An antibody Fv against a Synechococcus filamentous hemagglutinin N-terminal domain

This site asks an antibody to hold a small, polar loop while accommodating several charged side chains around it. The target, a filamentous hemagglutinin N-terminal domain-containing protein from Synechococcus, presents a loop from Ser8 to Ser15 that offers mostly backbone and one prominent arginine, Arg12. Neighbouring strands carry Arg33, Lys36, Phe38 and Arg68, and another loop adds the acidic Glu70. Every structure and outcome here is a computed prediction, not an experimental measurement.

Target sequence: MHAQVVGSSGARNLSTQVGGTSSDAVITGGTQRGNKLFHSFSRFDIAPGSSAVFDGSGTNGVGMIFGRIETGPSKLAGPLGGRNWGGASPALMLMNPFGF

Starting Fv: VH: EVQLQESGPSLVKPSQTLSLTCSVTGDSIIGDNISWIRKFPGNKLEYMGYIKPDGSTYYHPSLKSRISITRDTSKNQHYLQLSSVTTEDTATYYCANFDNDYWGEGTLVTVSA VL: DIVLTQSPATLSVTPGDSVSLSCRASQSVEEELHWYQQKSHESPRLLIKYADYLDSGIPSRFSGSGSGTDFTLSINSVETEDFGMYFCQQDQNDTATFGGGTKLEIK

Co-folded model of the target and the binder:
């Protein structure tokens, strides 16, 4: 099974960590600047029956989550959400120049 | 759009420290890494290192003892320092944002007695 | 250190020819291989990222293939603006390196 959500590496890396299973990705880490949390992905797809969740554990004061995706287009055919944001509901902005 | 521009001296003497500035203008996107790359005579490129938005750095192992990459976020400026230079450090130096493919125009630095 | 070896060092062609440029890595870089073009007196320009993803705005005559250790940049029907240097670059394990380059020149 190919990984559907993959964090960028090297000079394109924003410390995005992807855990969970290959079908049910858990996204942590990233780079926080003020109330904005930045992630970078080399690949971001959610197949039918699969999911991705942004996990806020270890963060503080995040109001917006930005995710750039470097390949594509992205297919988002399953649930995409968040957990562990302490009652906050940060906005999620995914950007893929190749489209969705 | 983002524009990057390198500045600093074009001539440096051996054993001195090379100091360059990368100025970032038009940047409405926060959270990108800035990389430094140099091109030697003979068209060889060397990746030198990068700095993340949180200030953490990566340096190529061959340069680690001599390189420092820093930034001033209030000025949108990034800095390269390379100590103990020799004539082998003569190159065109670029700052770049790799993910969006923004590069400065490059600045030639000659190391000569 | 991951070493990227590009071949040939120089490739002399006539506009309209189709060409392939090789990049070989000393160890697997999976798909973390990118291709750059640099024309005289210009900064490098990204052509292909992650082995086979054409960057936005790059003409479709450029394509990439490969994974692991063997990678190819192909140019179908070379145009006069394509002459210049071509570099592969790997980004695996934060040990980023460039290949030595291939010069594409007019015959």
């Amino acid at each position: 099974m190919h990984a559907q959500v993959v964090g960028s590496s090297g000079a394109r890396n924003l410390s995005t960590q992807v855990g969970g299973t290959s079908s049910d990705a858990v996204i942590t880490g990233g780079t926080q600047r003020g109330n904005k949390l930045f992630h970078s992905f080399s690949r971001f797809d959610i197949a039918p029956g699969s999911s991705a969740v942004f996990d806020g554990s270890g963060t503080n004061g995040v109001g917006m989550i930005f995710g750039r995706i470097e390949t594509g287009p992205s297919k988002l055919a399953g649930p995409l959400g968040g957990r562990n944001w302490g009652g906050a509901s940060p906005a999620l902005m995914l950007m893929n120049p190749f489209g969705f | 759009e983002v524009q990057l521009q390198e500045s600093g001296p074009s001539l440096v003497k051996p054993s001195q420290t090379l100091s360059l500035t990368c100025s970032v203008t038009g940047d409405s996107i926060i959270g990108d890494n800035i990389s430094w790359i140099r091109k030697f005579p003979g068209n060889k490129l060397e990746y030198m290192g990068y700095i993340k938005p949180d200030g953490s750095t990566y340096y190529h192992p061959s340069l680690k003892s001599r390189i420092s990459i820093t930034r001033d976020t209030s000025k949108n400026q990034h800095y390269l320092q390379l100590s103990s230079v020799t004539t082998e450090d003569t190159a065109t130096y670029y700052c770049a944002n790799f993910d969006n493919d923004y590069w400065g125009e490059g600045t030639l630095v000659t190391v000569s007695a | 250190d991951i070493v990227l070896t590009q071949s040939p060092a120089t490739l002399s062609v006539t506009p309209g020819d189709s060409v392939s440029l090789s990049c070989r890595a000393s160890q697997s870089v999976e798909e973390e291989l990118h291709w750059y073009q640099q024309k005289s007196h210009e900064s490098p320009r990204l052509l292909i990222k992650y082995a086979d993803y054409l960057d936005s705005g790059i003409p479709s005559r450029f394509s990439g293939s490969g994974s692991g250790t063997d990678f190819t940049l192909s140019i179908n029907s070379v145009e006069t603006e394509d002459f210049g240097m071509y570099f592969c670059q790997q980004d695996q394990n934060d040990t980023a390196t460039f290949g030595g380059g291939t010069k594409l020149e007019i015959k």

H: and L: mark the antibody's heavy and light chains, and unprefixed residues belong to the target. Numbering is sequential along each chain. Each mutant is made from, and compared with, the baseline, the best design up to that point.

The first mutant combines H:I30D and H:K52H, and the verdict is a large predicted loss. In the baseline, H:Ile30 in CDR-H1 lies against Arg33 and Phe38, and H:Lys52 in CDR-H2 hydrogen-bonds to Ser15. The mutant cannot be placed reliably, so its contacts are unknown. A shorter histidine might fall short of Ser15, but the two substitutions cannot be separated here.

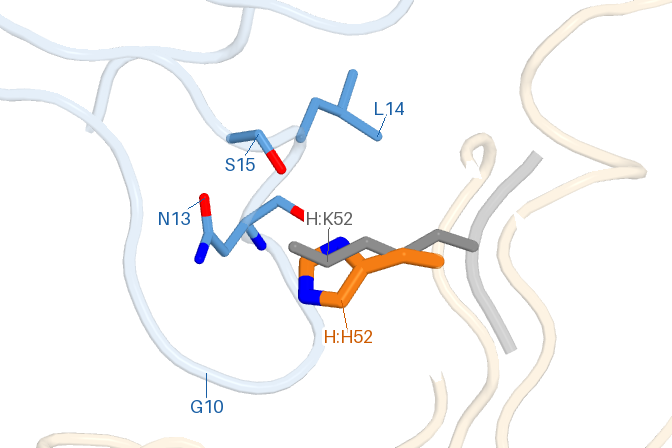
H:K52H laid onto the earlier pose near Gly10, Asn13, Leu14 and Ser15, with the old side chain gray, the new one orange and target residues blue. Each close-up shows one of several predicted models, with close polar atoms joined by dashes; some don't hold up in repeat predictions, and the text doesn't count them.

Per the model, H:F98Y probably lowers affinity. H:Phe98 in CDR-H3 rests against Ala11 and Arg12, whereas the tyrosine mutant finds no dependable pose. The added hydroxyl may lack room or a hydrogen-bonding partner.

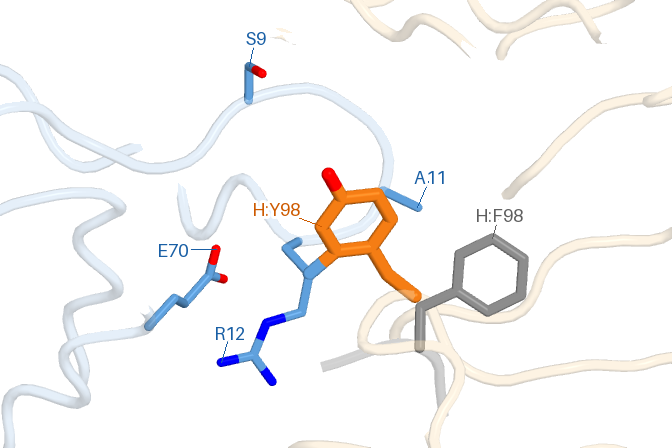
H:F98Y with Ser9, Ala11, Arg12 and Glu70.

H:G31I, in CDR-H1, is predicted to be indistinguishable from the baseline. The glycine only grazes Leu14, Phe38 and Arg68, the isoleucine makes no lasting contact, and H:Ile30 slips off Arg33. The added hydrophobic bulk apparently finds nothing to cover, so the starting design remains the baseline.

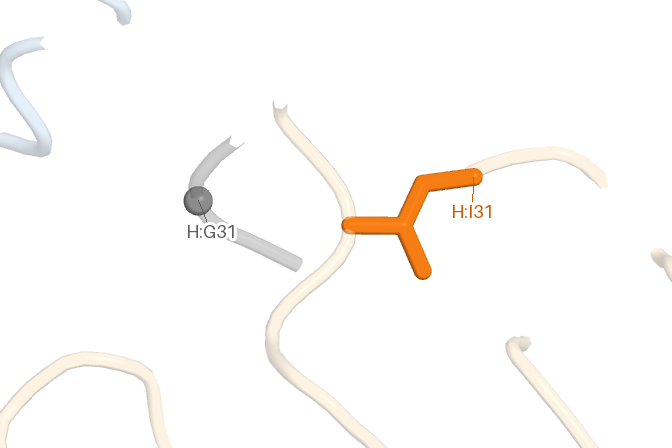
H:G31I, with the old binder laid onto the new pose.

For H:I30D together with H:N100D, the computed result is a large gain in binding. H:Asp30 gives up the isoleucine's contact with Phe38 but stays against Arg33, hydrogen-bonds to it through its own backbone, and forms a salt bridge with Lys36. Position 100, in CDR-H3, has no persistent contact before or after, while H:Tyr50 and H:Lys52 both gain hydrogen bonds to Asn13.

Extra acid plausibly suits this basic surface, though neither substitution can take sole credit. Since H:I30D also appears in the first mutant, either H:K52H is the problem there or H:Asp30 needs H:Asp100 alongside it. Both new aspartates are carried into the baseline.

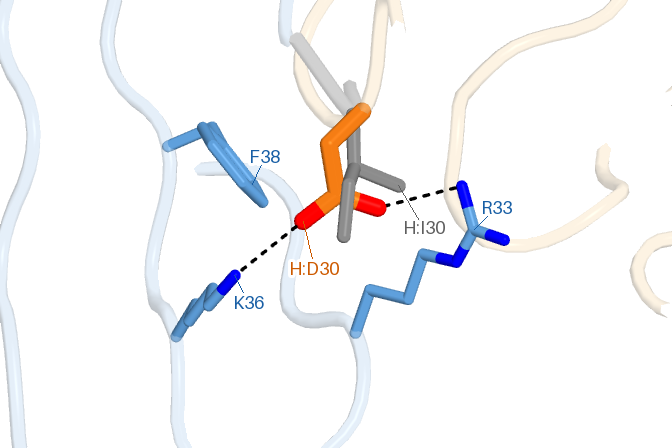
H:I30D with Arg33, Lys36 and Phe38.

According to the structural model, H:D99Q increases binding. H:Asp99 in CDR-H3 touches Arg12 and forms a salt bridge with Arg68, but it also sits close to the like charge of Glu70. Glutamine keeps only the Arg12 contact. In the resulting model H:Asp100 pairs with Arg68, so the likely benefit is relief from repulsion while a neighbour takes over the salt bridge. This mutant becomes the baseline.

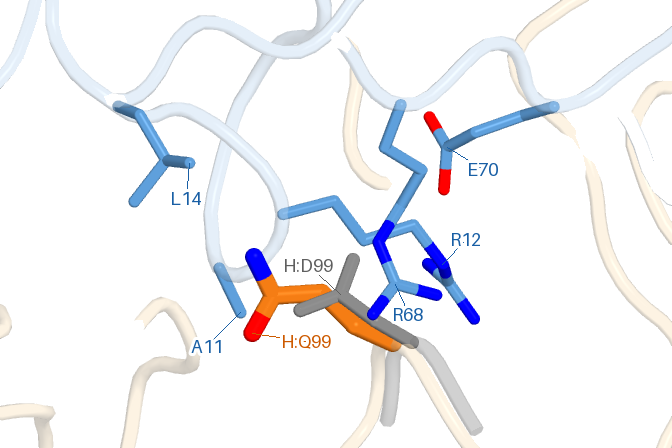
H:D99Q with Ala11, Arg12, Leu14, Arg68 and Glu70.

With H:D30V and L:Y50R, the prediction is a heavy loss, and no trustworthy pose emerges. Valine cannot reproduce the salt bridge from H:Asp30 to Lys36. L:Tyr50 in CDR-L2 normally lies across Ser42, Glu70 and Thr71 and hydrogen-bonds to Glu70. Arginine could in principle pair with that glutamate, but it trades a rigid ring for a flexible cation on an arginine-rich surface. Either change could be responsible.

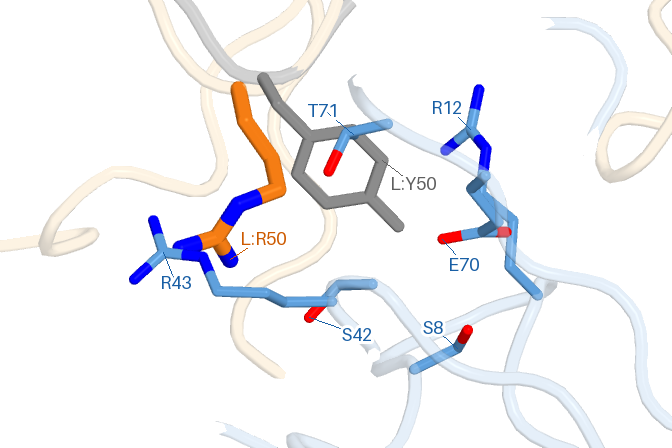
L:Y50R with Ser8, Arg12, Ser42, Arg43, Glu70 and Thr71.

H:D54W with L:Y53K probably lowers affinity sharply, the model says. H:Asp54 in CDR-H2 sits against Thr31, and L:Tyr53 in CDR-L2 covers Thr71, Gly72 and Phe98. The mutant's position is uncertain, so I can only infer that the bulky indole, the lost aromatic cover or the shift toward positive charge is unwelcome.

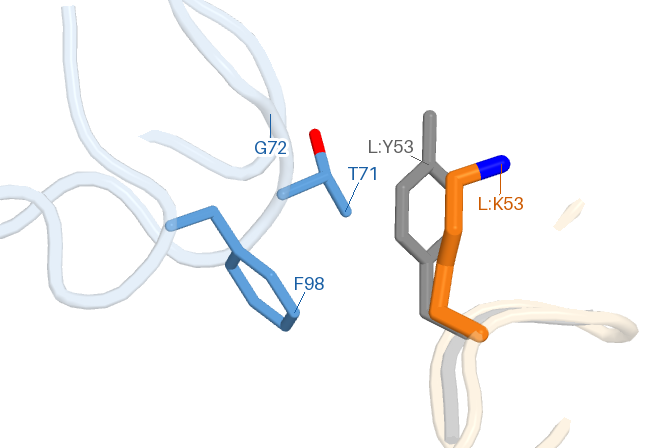
L:Y53K laid onto the earlier pose, with Thr71, Gly72 and Phe98.

The pair H:D30Y and H:N33Q is expected to bind much more loosely than the baseline. H:Tyr30 lies against Leu14 and Arg68, abandoning the bonds to Arg33 and Lys36. H:Gln33 in CDR-H1 keeps the asparagine's hydrogen bonds to the backbone of Ala11 and Asn13 and adds Gly10.

The surroundings rearrange as well. H:Ile29 meets Phe38, H:Gln99 bonds to Ser40, H:Asp32 swaps Arg68 for Arg33, and H:Tyr50 and H:Lys52 lose their hydrogen bonds to Asn13. The new contacts seem poor compensation for those they displace.

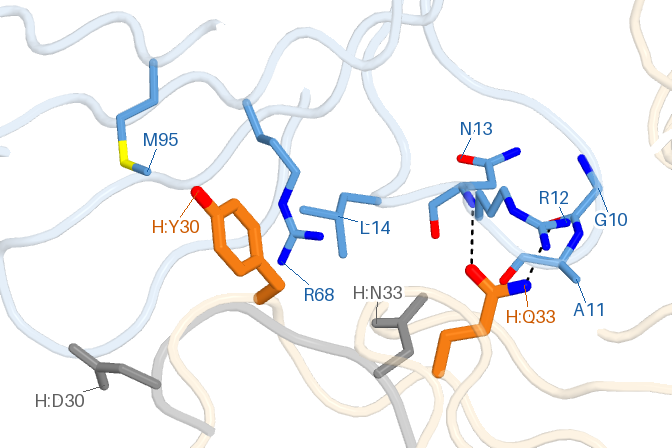
H:N33Q and H:D30Y with Gly10, Ala11, Arg12, Asn13, Leu14, Arg68 and Met95.

For H:Y50D, modelled binding falls below the baseline. This CDR-H2 tyrosine lies over Gly10 and Ala11 and hydrogen-bonds to the Gly10 backbone and to Asn13. Aspartate holds none of these contacts, and H:Lys52 also lets go of Asn13 and Ser15. The ring probably positions the target loop for its neighbour, a job that a short acid cannot do.

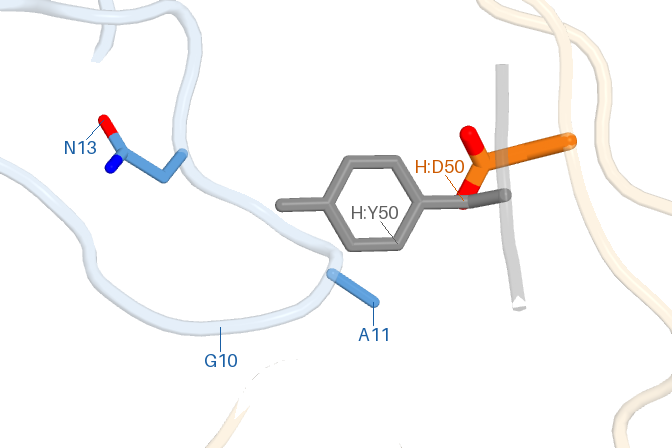
H:Y50D with Gly10, Ala11 and Asn13.

According to the model, H:P53K greatly decreases binding. The CDR-H2 proline nestles against Leu14 and Thr31, and the mutant has no well-defined pose. Lysine would loosen the backbone and bring positive charge toward Arg33 and Lys36, and either effect could be costly.

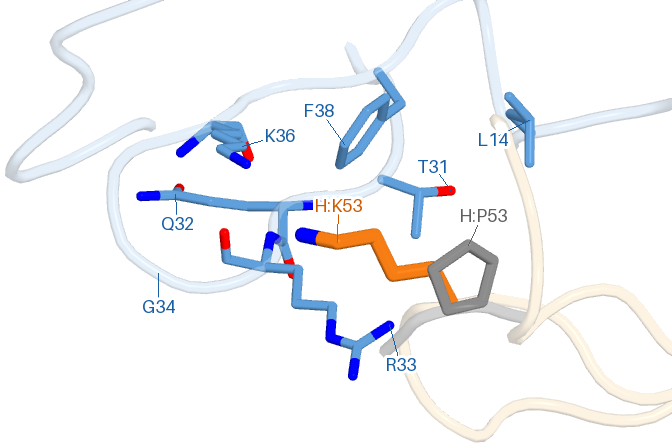
H:P53K laid onto the earlier pose, with Leu14, Thr31, Gln32, Arg33, Gly34, Lys36 and Phe38.

For H:D100G, the verdict is a large predicted loss. Glycine removes the carboxylate that pairs with Arg68, and the model can no longer settle on a placement. This suggests that H:Asp100 matters now that position 99 is neutral, although extra flexibility in CDR-H3 may also contribute.

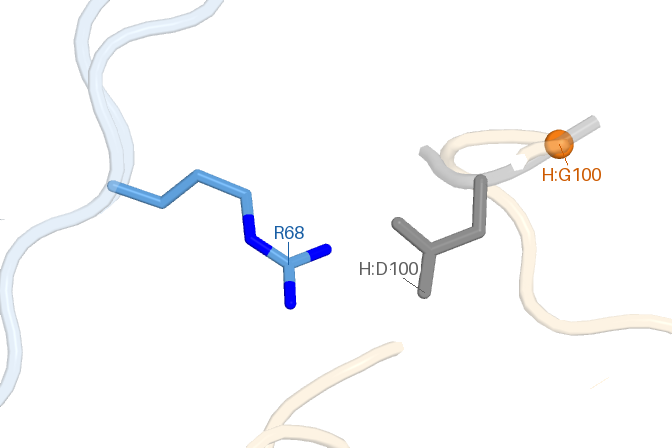
H:D100G with Arg68.

Per the model, H:K52S probably weakens binding. The lysine lies along Asn13 and hydrogen-bonds to both Asn13 and Ser15, whereas serine merely brushes Asn13 and Thr31. H:Tyr50 loses its Asn13 bond too, and a new contact between H:Pro53 and Arg33 does not make up the difference. Reach seems important here, which would also fit the earlier histidine mutant.

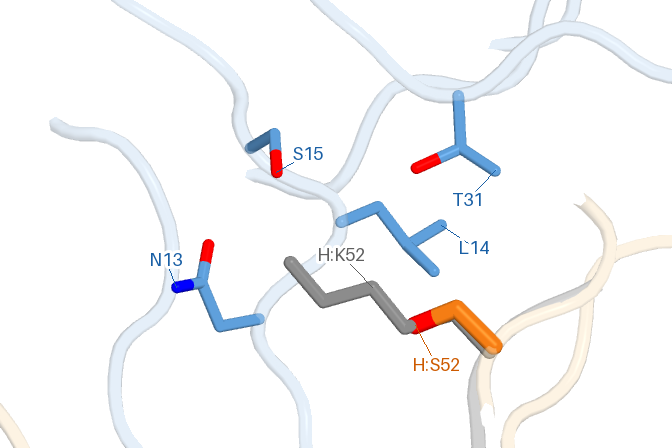
H:K52S with Asn13, Leu14, Ser15 and Thr31.

H:F98P is predicted to be far looser than the baseline and yields no credible pose. Proline removes the aromatic surface against Ala11 and Arg12 and constrains the CDR-H3 backbone. With the tyrosine result, this suggests that the site wants a large, wholly nonpolar ring.

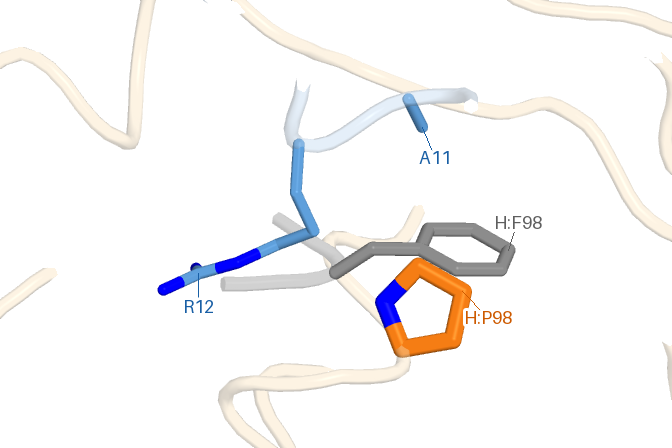
H:F98P with Ala11 and Arg12.

With H:S35R, the computed result is a steep drop in binding. This CDR-H1 serine makes only glancing contact with Ala11, and the arginine mutant cannot be located with any assurance. A long cation probably crowds the space that receives the target loop, so a light contact need not mean spare room.

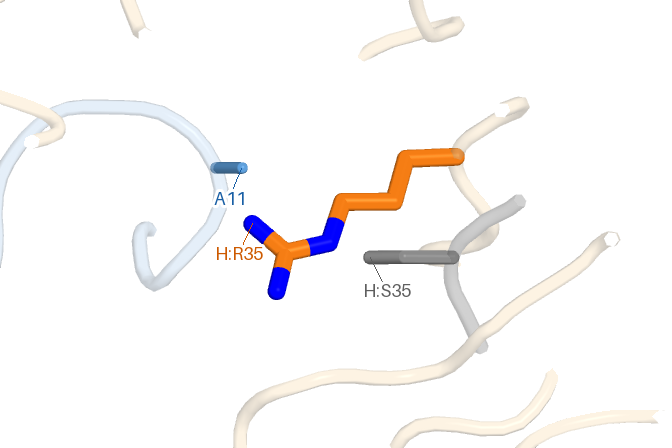
H:S35R with Ala11.

According to the structural model, L:L54Y leaves binding essentially unaffected. Leucine and tyrosine at this CDR-L2 position both just skim the target's Phe98. The side chain appears too peripheral to matter, and the substitution is not kept.

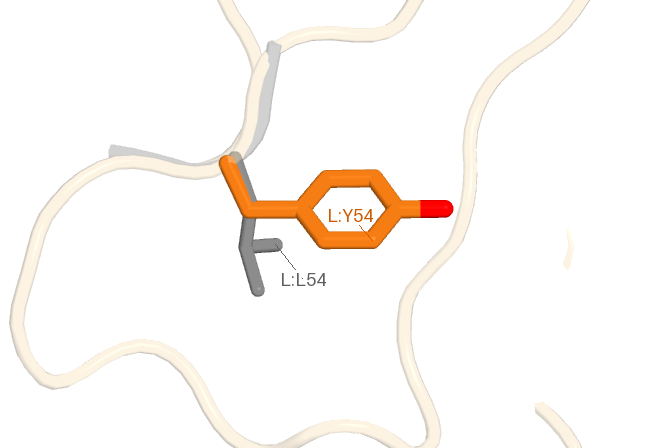
L:L54Y, with no target residue close enough to be drawn.

Combining H:D30N and L:N93P gives a large predicted loss. H:Asn30 retains only a faint contact with Arg33, losing the backbone hydrogen bond and the Lys36 salt bridge. Position 93 in CDR-L3 stays marginal, grazing Gly10 as asparagine and Ser9 and Gly10 as proline. L:Gln89 gains a bond to Arg12 and L:Asp91 meets Ser9, but H:Tyr50 and H:Lys52 release Asn13. Because asparagine is so close to aspartate in shape, I suspect the missing charge, though the proline may share the blame.

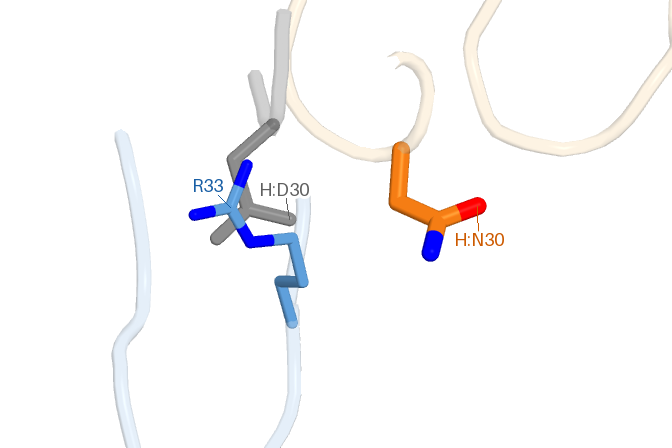
H:D30N near Arg33, with the old binder laid onto the new pose.

H:G31S with L:D91Q probably reduces affinity, by the model's account. H:Ser31 sits against Phe38, which the glycine only grazes. L:Asp91 in CDR-L3 touches Gly10, hydrogen-bonds to the Ala11 backbone and forms a salt bridge with Arg12, whereas glutamine only skims that stretch. L:Asn93 gains a backbone bond to Gly10, but H:Asp30 loses Lys36, and H:Lys52 and H:Pro53 ease away from Asn13 and Leu14. Neutralising the partner of Arg12 is the likelier cause, although it is not tested alone.

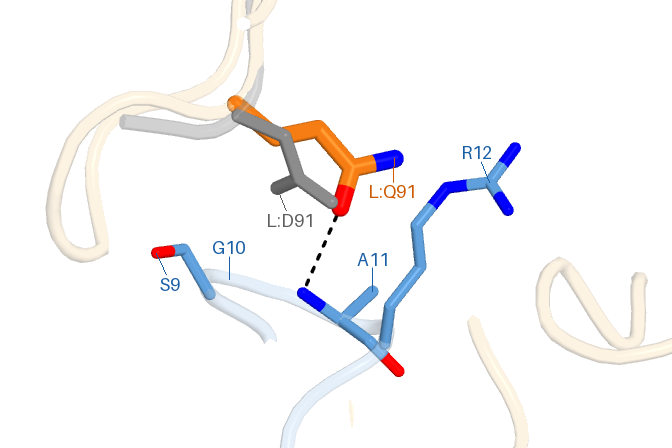
L:D91Q with Ser9, Gly10, Ala11 and Arg12.

H:F98Y, now on the current baseline, is expected to bind far more weakly. The tyrosine still lies against Ala11 and Arg12, but H:Asp30 loses its backbone bond to Arg33, H:Lys52 no longer rests on Asn13, and L:Asp91 loses its bond to the Ala11 backbone. The hydroxyl may nudge the target out of register, which would fit its cost in both backgrounds.

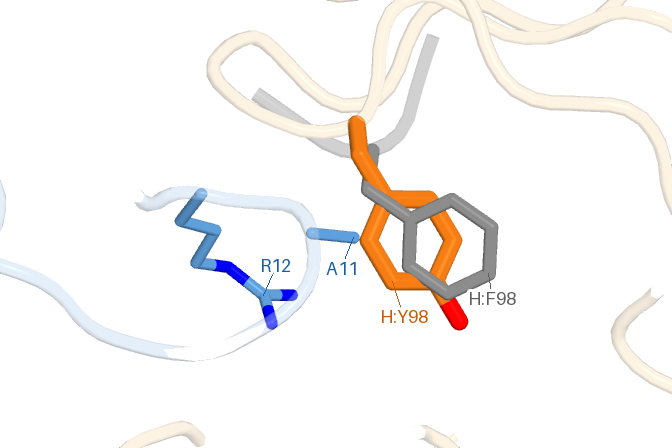
H:F98Y with Ala11 and Arg12.

The best design overall carries H:I30D, H:D99Q and H:N100D. It is predicted to bind far better than the starting Fv, with a confidently modelled interface.

Final Fv: VH: EVQLQESGPSLVKPSQTLSLTCSVTGDSIDGDNISWIRKFPGNKLEYMGYIKPDGSTYYHPSLKSRISITRDTSKNQHYLQLSSVTTEDTATYYCANFQDDYWGEGTLVTVSA VL: DIVLTQSPATLSVTPGDSVSLSCRASQSVEEELHWYQQKSHESPRLLIKYADYLDSGIPSRFSGSGSGTDFTLSINSVETEDFGMYFCQQDQNDTATFGGGTKLEIK

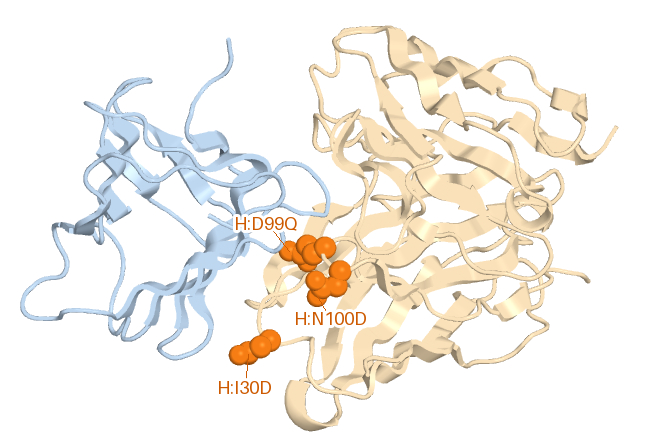
The final complex, with the target pale blue, the binder pale orange and side chains that differ from the start as orange spheres.

The predictions favor a close fit around the Gly10 to Ser15 stretch. That means phenylalanine at H:98, tyrosine at H:50, a long hydrogen-bond donor at H:52, proline at H:53 and a small residue at H:35, with H:Asn33 bonding to the target's backbone. Arg12 is held by L:Asp91, L:His34 and L:Tyr36, while L:Tyr50 and L:Tyr53 cover the Glu70 loop, although none of these is varied alone.

They also favor carefully placed charge: aspartate at H:30 for Lys36, aspartates at H:32 and H:100 for Arg68, and neutral glutamine at H:99 near Glu70. The changes to avoid are new cations within the interface, removal of the acids at H:30, H:100 and L:91, shorter side chains at H:50 and H:52, and even an extra hydroxyl at H:98. Added bulk at H:31 or L:54 brings no predicted benefit.